# A nanobody against a GIY-YIG nuclease family protein

A tryptophan stands on one of the helices that form this binding site, with a phenylalanine and several polar side chains nearby. The target is a GIY-YIG nuclease family protein from the Terrabacteria group, possibly a single domain of it, and the binder is a nanobody. Every structure here, and every gain, loss or tie, is a computational estimate rather than a measurement.

Target: MDQDLHGLEATNKVDWVALAHGGGYLKVGIAQTLEWDGSDRTLGLLQAKWSTCLAFAAGGELRKLYPDHAALPWKIVLSCQSEPDERTKEFVRRAAETTRQEGGDFIIERQWEAG

Starting nanobody: QVQLVESGGGSAQPGGSLRLSCAVSGSSSFILAVGWFRQAPGKQRELVARIRVIRKTINYADSVKGRFTISRDNGWNTVYLQSNSLKPEDSAVYYCNVRAFNPYPMSAYNYWGQGTQVTVSS

Here is the predicted structure of the unmutated complex.
């Protein structure tokens, strides 16, 4: 198992921040380090990680660390190398509604194998 | 499930004070906002005060600004409304409200207490 201190197991950390291709928004990234098994444990980790990213992006820390981009929109990005299970997709859909109410968005990105 | 129990309501004279408390239980939810609403007979429920937890902002209805203060304990187990300089127009049932994201089913919900009556004599 990948035990990198980033990813879903590191629920108190943001994994990465990047400017989207084209420069239109900031990505606040969640790296996939676990298999998608649809378990209560994995979804609990994802929810905790999402809440950490949301507090970082909406709570002001993102703008403090990246002041030159403070006016840009932001999105939390779940970076997936494979298609998530249906429970995970539903979580992202529902959490995205909440994320939009806090001024951003939450999306799934396929990294490769999608095309 | 988040469960809310209000207390501290009652009768007051004009210019008096009441402190409302809301006990919040049913942990494991991600709390997004806490607040107080009120409803007078024949009127729609209206916002009194709200804390947005992530943005760290507090909003008050214009009618209560400077007189009412919303607060909470460090653990978000109790939400308070300190209601000073009470007026007869403040008479209403006061409801605690919590908006929280639940993991099962996955959604943000608004939770309401049963309400506590505040009556300010004219």
């Amino acid at each position: 198992m990948d035990q990198d201190l980033h990813g879903l197991e590191a629920t108190n950390k943001v994994d990465w921040v990047a400017l989207a291709h084209g420069g239109g928004y900031l990505k606040v990234g969640i790296a996939q380090t676990l298999e998608w098994d649809g378990s209560d444990r994995t979804l609990g980790l994802l929810q905790a990680k999402w809440s950490t990213c949301l507090a970082f992006a909406a709570g002001g820390e993102l703008r403090k660390l990246y002041p030159d981009h403070a006016a840009l929109p932001w999105k939390i990005v779940l970076s997936c190398q494979s298609e998530p299970d249906e429970r995970t997709k539903e979580f992202v859909r529902r959490a995205a509604e909440t994320t939009r109410q806090e001024g951003g968005d939450f999306i799934i990105e396929r990294q490769w194998e999608a095309g | 499930q988040v469960q809310l129990v209000e207390s501290g309501g009652g009768s007051a004279q004009p210019g008096g004070s009441l402190r409302l408390s809301c006990a919040v239980s049913g942990s494991s939810s991600f709390i997004l906002a806490v607040g107080w609403f009120r409803q007078a007979p024949g009127k729609q429920r209206e916002l009194v005060a709200r804390i947005r937890v992530i943005r760290k902002t507090i909003n008050y209805a214009d009618s209560v600004k400077g007189r009412f203060t919303i607060s909470r304990d460090n653990g978000w187990n109790t939400v308070y409304l300190q209601s000073n300089s009470l007026k007869p127009e403040d008479s209403a049932v006061y409801y605690c409200n919590v908006r929280a994201f639940n993991p099962y089913p996955m959604s943000a919900y608004n939770y309401w207490g049963q309400g506590t009556q505040v009556t300010v004599s004219s």

Residues are numbered sequentially along each chain, without an antibody numbering scheme. Each round mutates the incumbent, the best design so far, and is judged against it.

## The CDR2 edge and the CDR3 flank

Round 1 tries R55H in CDR2. The binder's R55 forms a salt bridge with target E102 and hydrogen bonds to the backbone of target Q101 and E102. Is predicted binding lost with R55H?

Result: Yes, it declines sharply, and no reliable binding arrangement emerges. Histidine is shorter and mostly uncharged, so it probably cannot reach the same partners.

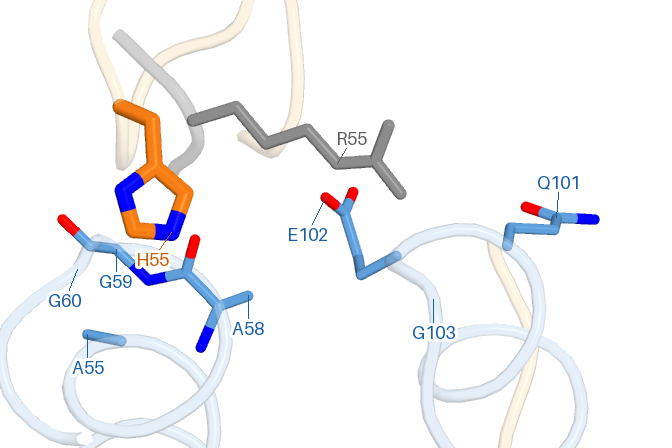
R55H overlaid on the incumbent's complex near target Q101 and E102, with the old side chain gray, the new one orange and target residues blue. Only one of the repeated predictions is pictured each time, with dashes for its possible hydrogen bonds; some don't hold up in repeat predictions, and the text doesn't count them.

In round 2 the mutation is M106H, at a CDR3 methionine resting on target L43 and F91. Hypothetically, would this make the nanobody a worse binder or a better one?

Result: Neither, by prediction, so the incumbent stays. Histidine keeps F91, loses L43 and hydrogen bonds to target Q47, perhaps an even trade.

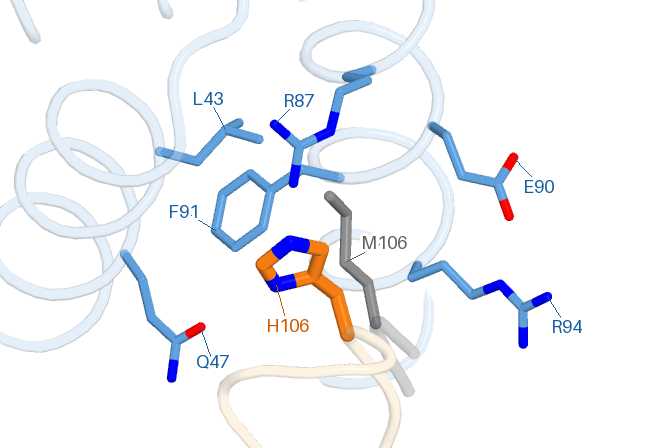
M106H beside target L43, Q47 and F91.

## Across the three loops

Round 3 combines F30W and R55L. In CDR1, F30 lies against target W50, S51 and L54, while R55 holds target Q101 and E102. Does the pair undermine the incumbent's modelled binding?

Result: Yes, severely, leaving no dependable model of the complex. Leucine's side chain cannot hydrogen bond and tryptophan may be too bulky, but the blame cannot be divided.

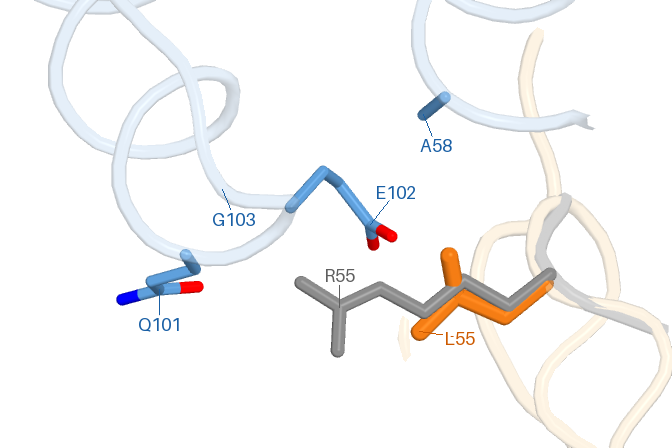
R55L overlaid on the incumbent's complex, near target Q101 and E102.

Round 4 pairs R52N in CDR2 with A108Y in CDR3. R52 has no consistent target contact, and A108 only grazes target T98. Do these mutations weaken or strengthen predicted binding?

Result: They weaken it greatly, and the nanobody finds no convincing placement. Tyrosine may crowd the target helix, or R52 may matter more than its contacts suggest. Neither is tested alone.

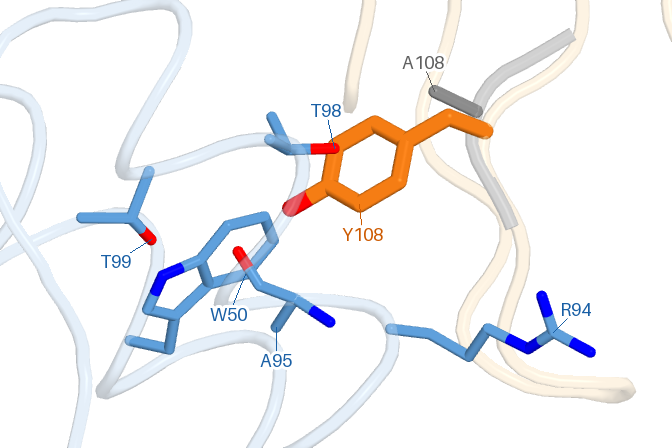
A108Y overlaid on the incumbent's complex, near target R94, A95 and T98.

Round 5 makes S28A, at a CDR1 serine with no lasting hold on the target. Is binding expected to suffer?

Result: No, it is preserved, and the incumbent stands. Alanine makes no stable contact either, though the binder's P103 now leans on target Q47. The serine hydroxyl seems dispensable.

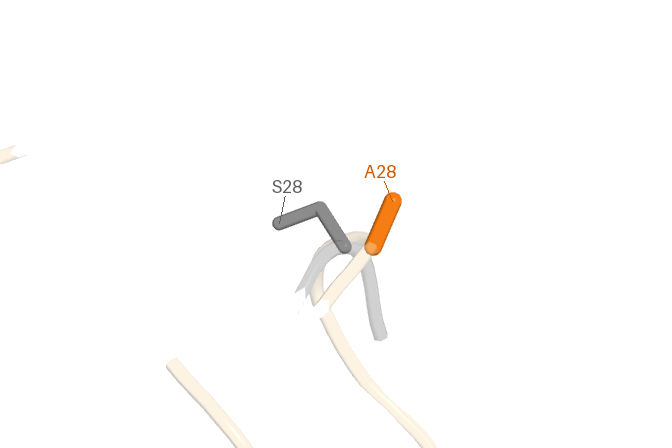
S28A, with no target residue close enough to draw.

Round 6 tests Y104I, where the CDR3 tyrosine sits against target D40. Would isoleucine make modelled binding worse or better?

Result: Neither, and it is not adopted. Isoleucine still meets D40, and the binder's P103 again settles against target Q47. This contact apparently needs no aromatic ring.

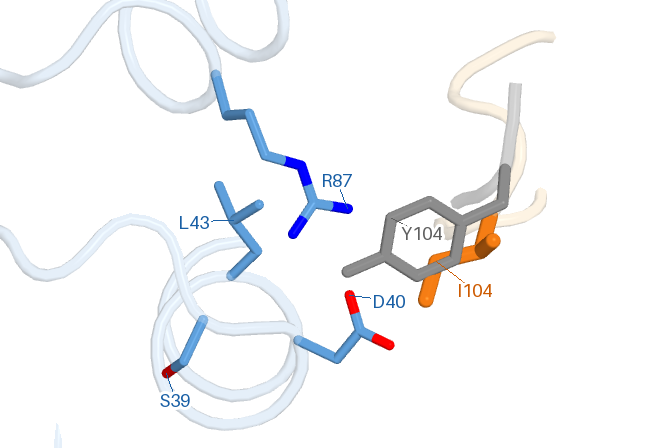
Y104I next to target D40 and L43.

Round 7 replaces the methionine touching target L43 and F91 through M106L. Does this undercut the incumbent's predicted binding?

Result: Yes, heavily, and no trustworthy bound structure remains. Leucine is similarly hydrophobic, but its branched shape may fit poorly where a flexible chain or flat ring is accepted.

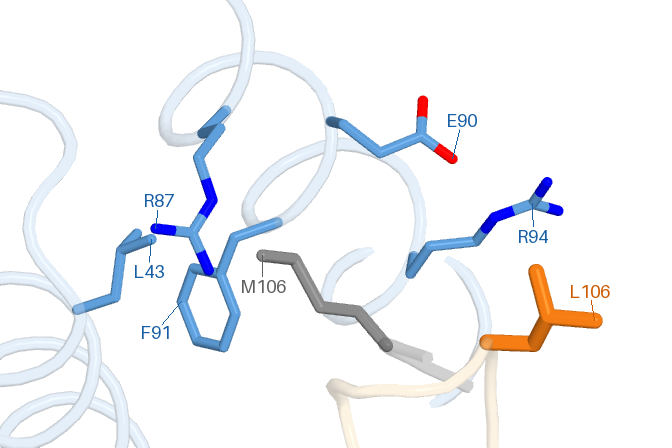
M106L near target L43, F91 and R94.

Round 8 introduces L32A in CDR1, where leucine covers target T98. Does it weaken or strengthen computed binding?

Result: It weakens it markedly, and the complex becomes uncertain. Alanine probably leaves a gap over T98 or removes support for the neighboring loops.

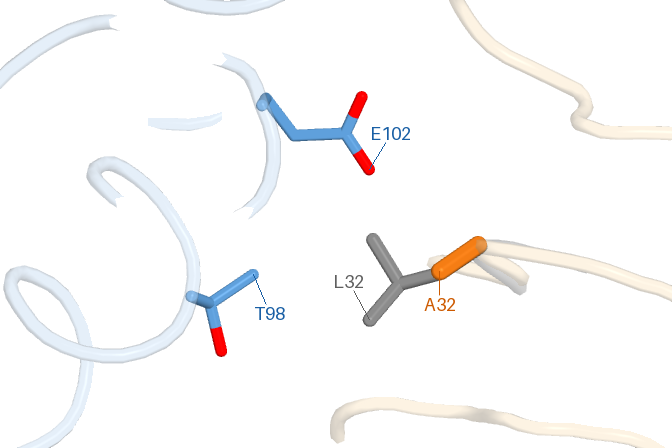
L32A overlaid on the incumbent's complex, near target T98 and E102.

## The center of the site and the helix beside it

Round 9 brings F101Y to CDR3. The binder's F101 nestles among target Q47, W50, F91, R94 and A95. Is predicted binding lost by adding a hydroxyl?

Result: Yes, it falls steeply, with no credible docking. The pocket is largely nonpolar and may offer a hydroxyl neither room nor a partner.

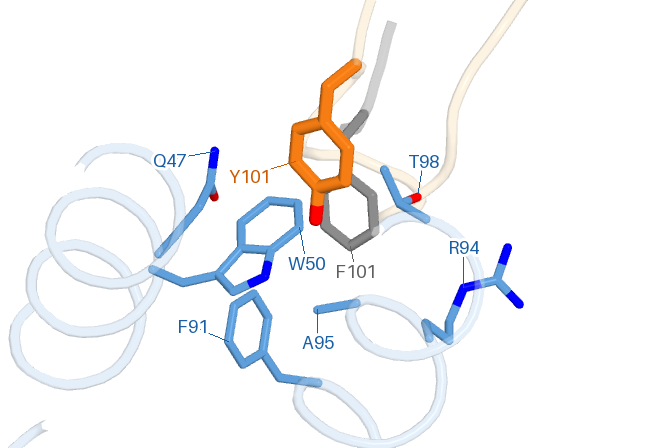
F101Y among target W50, F91, R94 and A95.

Round 10 tries P103F, at a CDR3 proline that just brushes target Q47. Hypothetically, would this make binding worse or better?

Result: Better, by prediction, and the variant becomes the incumbent. Phenylalanine spreads over target D40, L43, G44 and Q47. Glycine has no side chain, so G44 likely leaves a flat place for the ring.

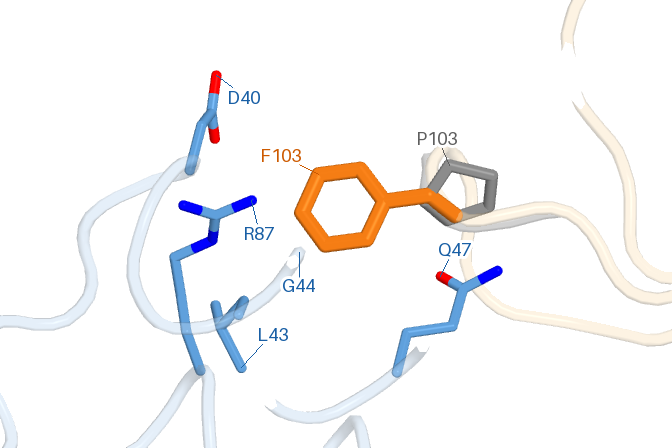
P103F against target D40, L43, G44 and Q47.

Round 11 joins F30V with F103Y. F30 touches target W50, S51 and L54, and the binder's F103 covers target D40, L43, G44 and Q47. Do they undermine the incumbent's modelled binding?

Result: No, they build on it substantially, and both are carried forward. V30 meets target Q47, W50 and S51. Y103 keeps the ring's contacts and adds target F91, and the backbones of Y103 and S28 hydrogen bond to Q47. The binder's I54 loses target A58. The loops may be settling closer around Q47, but this round cannot credit either mutation alone.

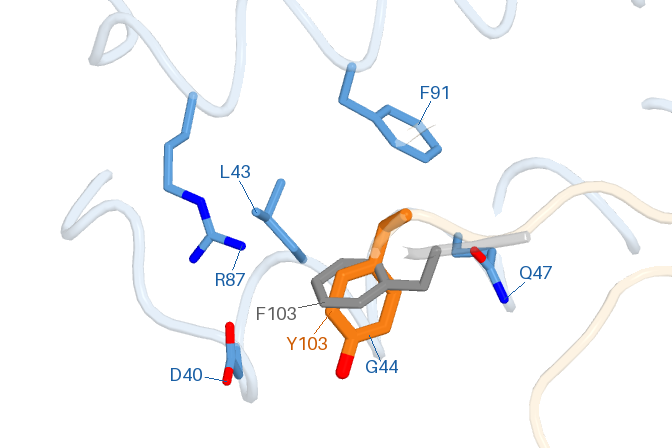
F103Y beside target D40, G44, Q47 and F91.

Round 12 applies F101Y to this incumbent, whose F101 contacts target W50, F91, R94 and A95. Does it weaken or strengthen predicted binding here?

Result: It weakens it greatly again. Tyrosine touches the same residues, so the contacts do not explain the drop. The cost of burying a hydroxyl would fit both attempts.

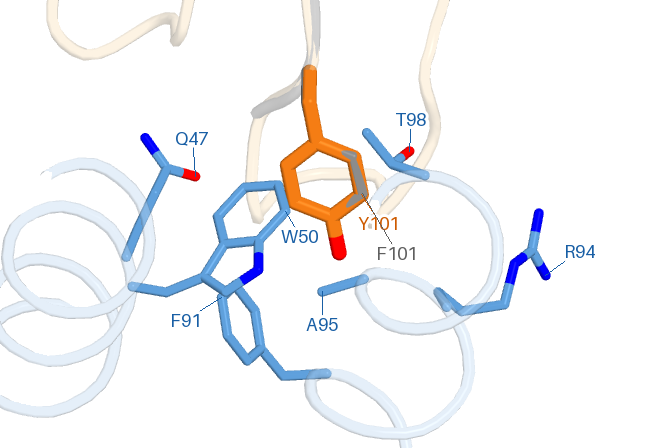
F101Y in the updated design, among target W50, F91, R94 and A95.

## Along CDR3 and back to CDR2

Round 13 makes Y109N, at a CDR3 tyrosine with no regular target contact. Is computed binding lost?

Result: No, it holds level, and the incumbent is kept. Asparagine also stays clear of the target. A hydrogen bond appears between the binder's R99 and target Q101, without evident benefit.

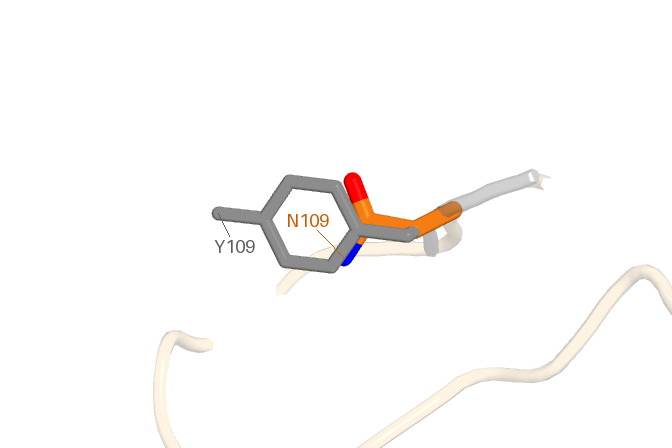
Y109N, with no target residue near enough to show.

Round 14 tests M106S. The methionine now lies against target E90, F91 and R94. Would serine make the nanobody a worse or better binder in the model?

Result: Better, giving a new incumbent. S106 keeps F91 and R94, and its neighbor S107 gains a hydrogen bond to R94. A small polar residue may let the loop approach this charged rim. With histidine tolerated and leucine not, the position seems to reward fit over hydrophobicity.

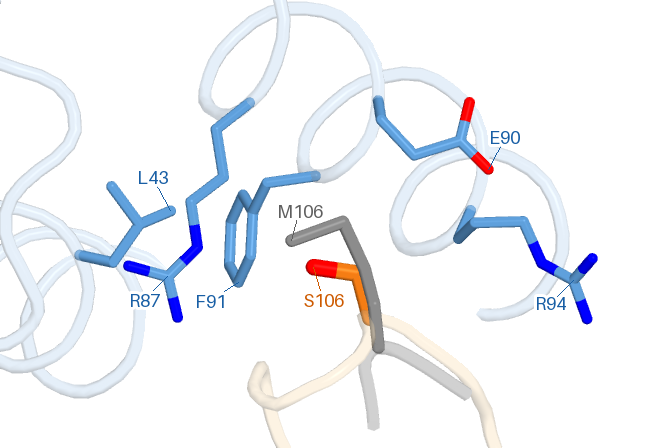
M106S near target E90, F91 and R94.

Round 15 tries Y103F. The binder's Y103 touches target D40, L43, G44, Q47 and F91, and hydrogen bonds to Q47 and now to the D40 backbone. Does the mutation erode predicted binding?

Result: No, it keeps pace, though tyrosine is retained. Phenylalanine loses the D40 hydrogen bond, keeps the other contacts and adds target R87. The ring seems to matter more than the hydroxyl, which hints that F30V drove round 11, although the surrounding design has since changed.

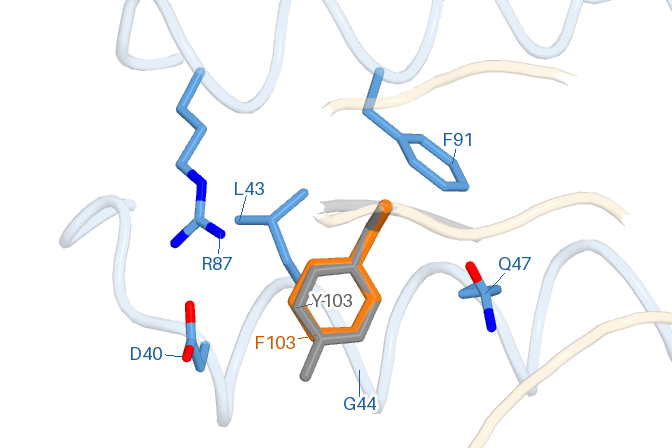
Y103F beside target D40, L43, Q47 and R87.

Round 16 makes R55Q. The binder's R55 now rests on target E102 and hydrogen bonds to its backbone, without the earlier salt bridge. Does glutamine weaken or strengthen expected binding?

Result: Neither. Binding is predicted to be steady, and arginine stays. Glutamine hydrogen bonds to both the backbone and side chain of E102. A flexible hydrogen bond donor may be enough, especially as the incumbent's R52 now forms a salt bridge with E102.

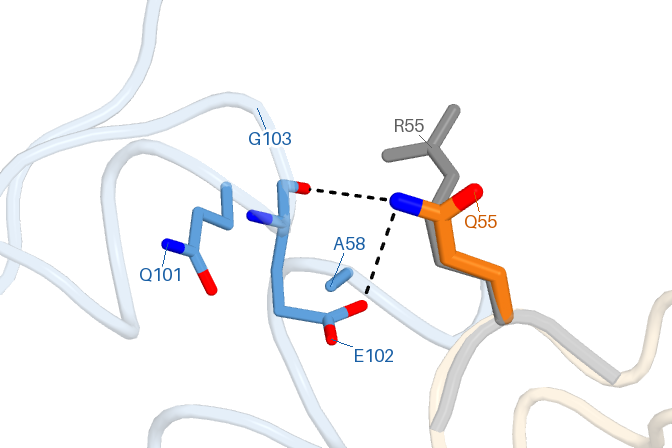
R55Q near target Q101 and E102.

## What the target asks of a binder

The best design comes from round 14 and carries F30V, P103Y and M106S. Its interface is modelled with confidence, and it is predicted to bind far better than the start.

Final nanobody: QVQLVESGGGSAQPGGSLRLSCAVSGSSSVILAVGWFRQAPGKQRELVARIRVIRKTINYADSVKGRFTISRDNGWNTVYLQSNSLKPEDSAVYYCNVRAFNYYPSSAYNYWGQGTQVTVSS

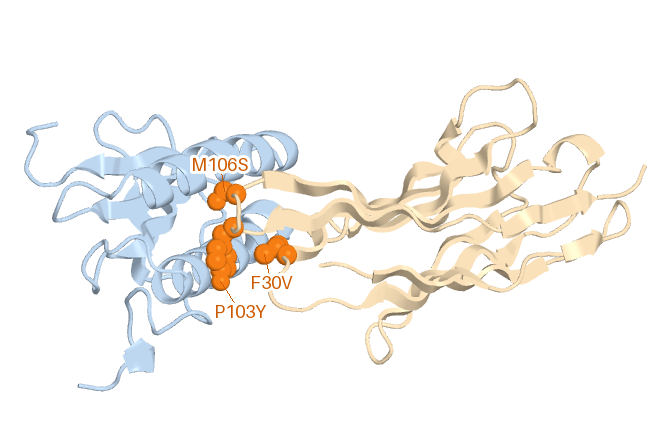
The whole final complex, with the target pale blue, the binder pale orange and the side chains that differ from the start as orange spheres.

The predictions favor two aromatic anchors in CDR3: phenylalanine at binder position 101, between target W50 and F91, and phenylalanine or tyrosine at 103, over target G44 and Q47. Small, polar serine at 106 suits the rim by target R94.

In CDR1 they favor leucine at 32 over target T98 and, less certainly, compact valine at 30 beside target W50. In CDR2, I54 lies against target L54, while R52 and a flexible donor at 55, arginine or glutamine, engage target E102. Binder positions 28, 104 and 109 tolerate the substitutions tried.

The predictions argue against tyrosine at binder position 101, alanine at 32, leucine at 106 and histidine at 55. They also disfavor F30W with R55L and R52N with A108Y, each judged only as a pair.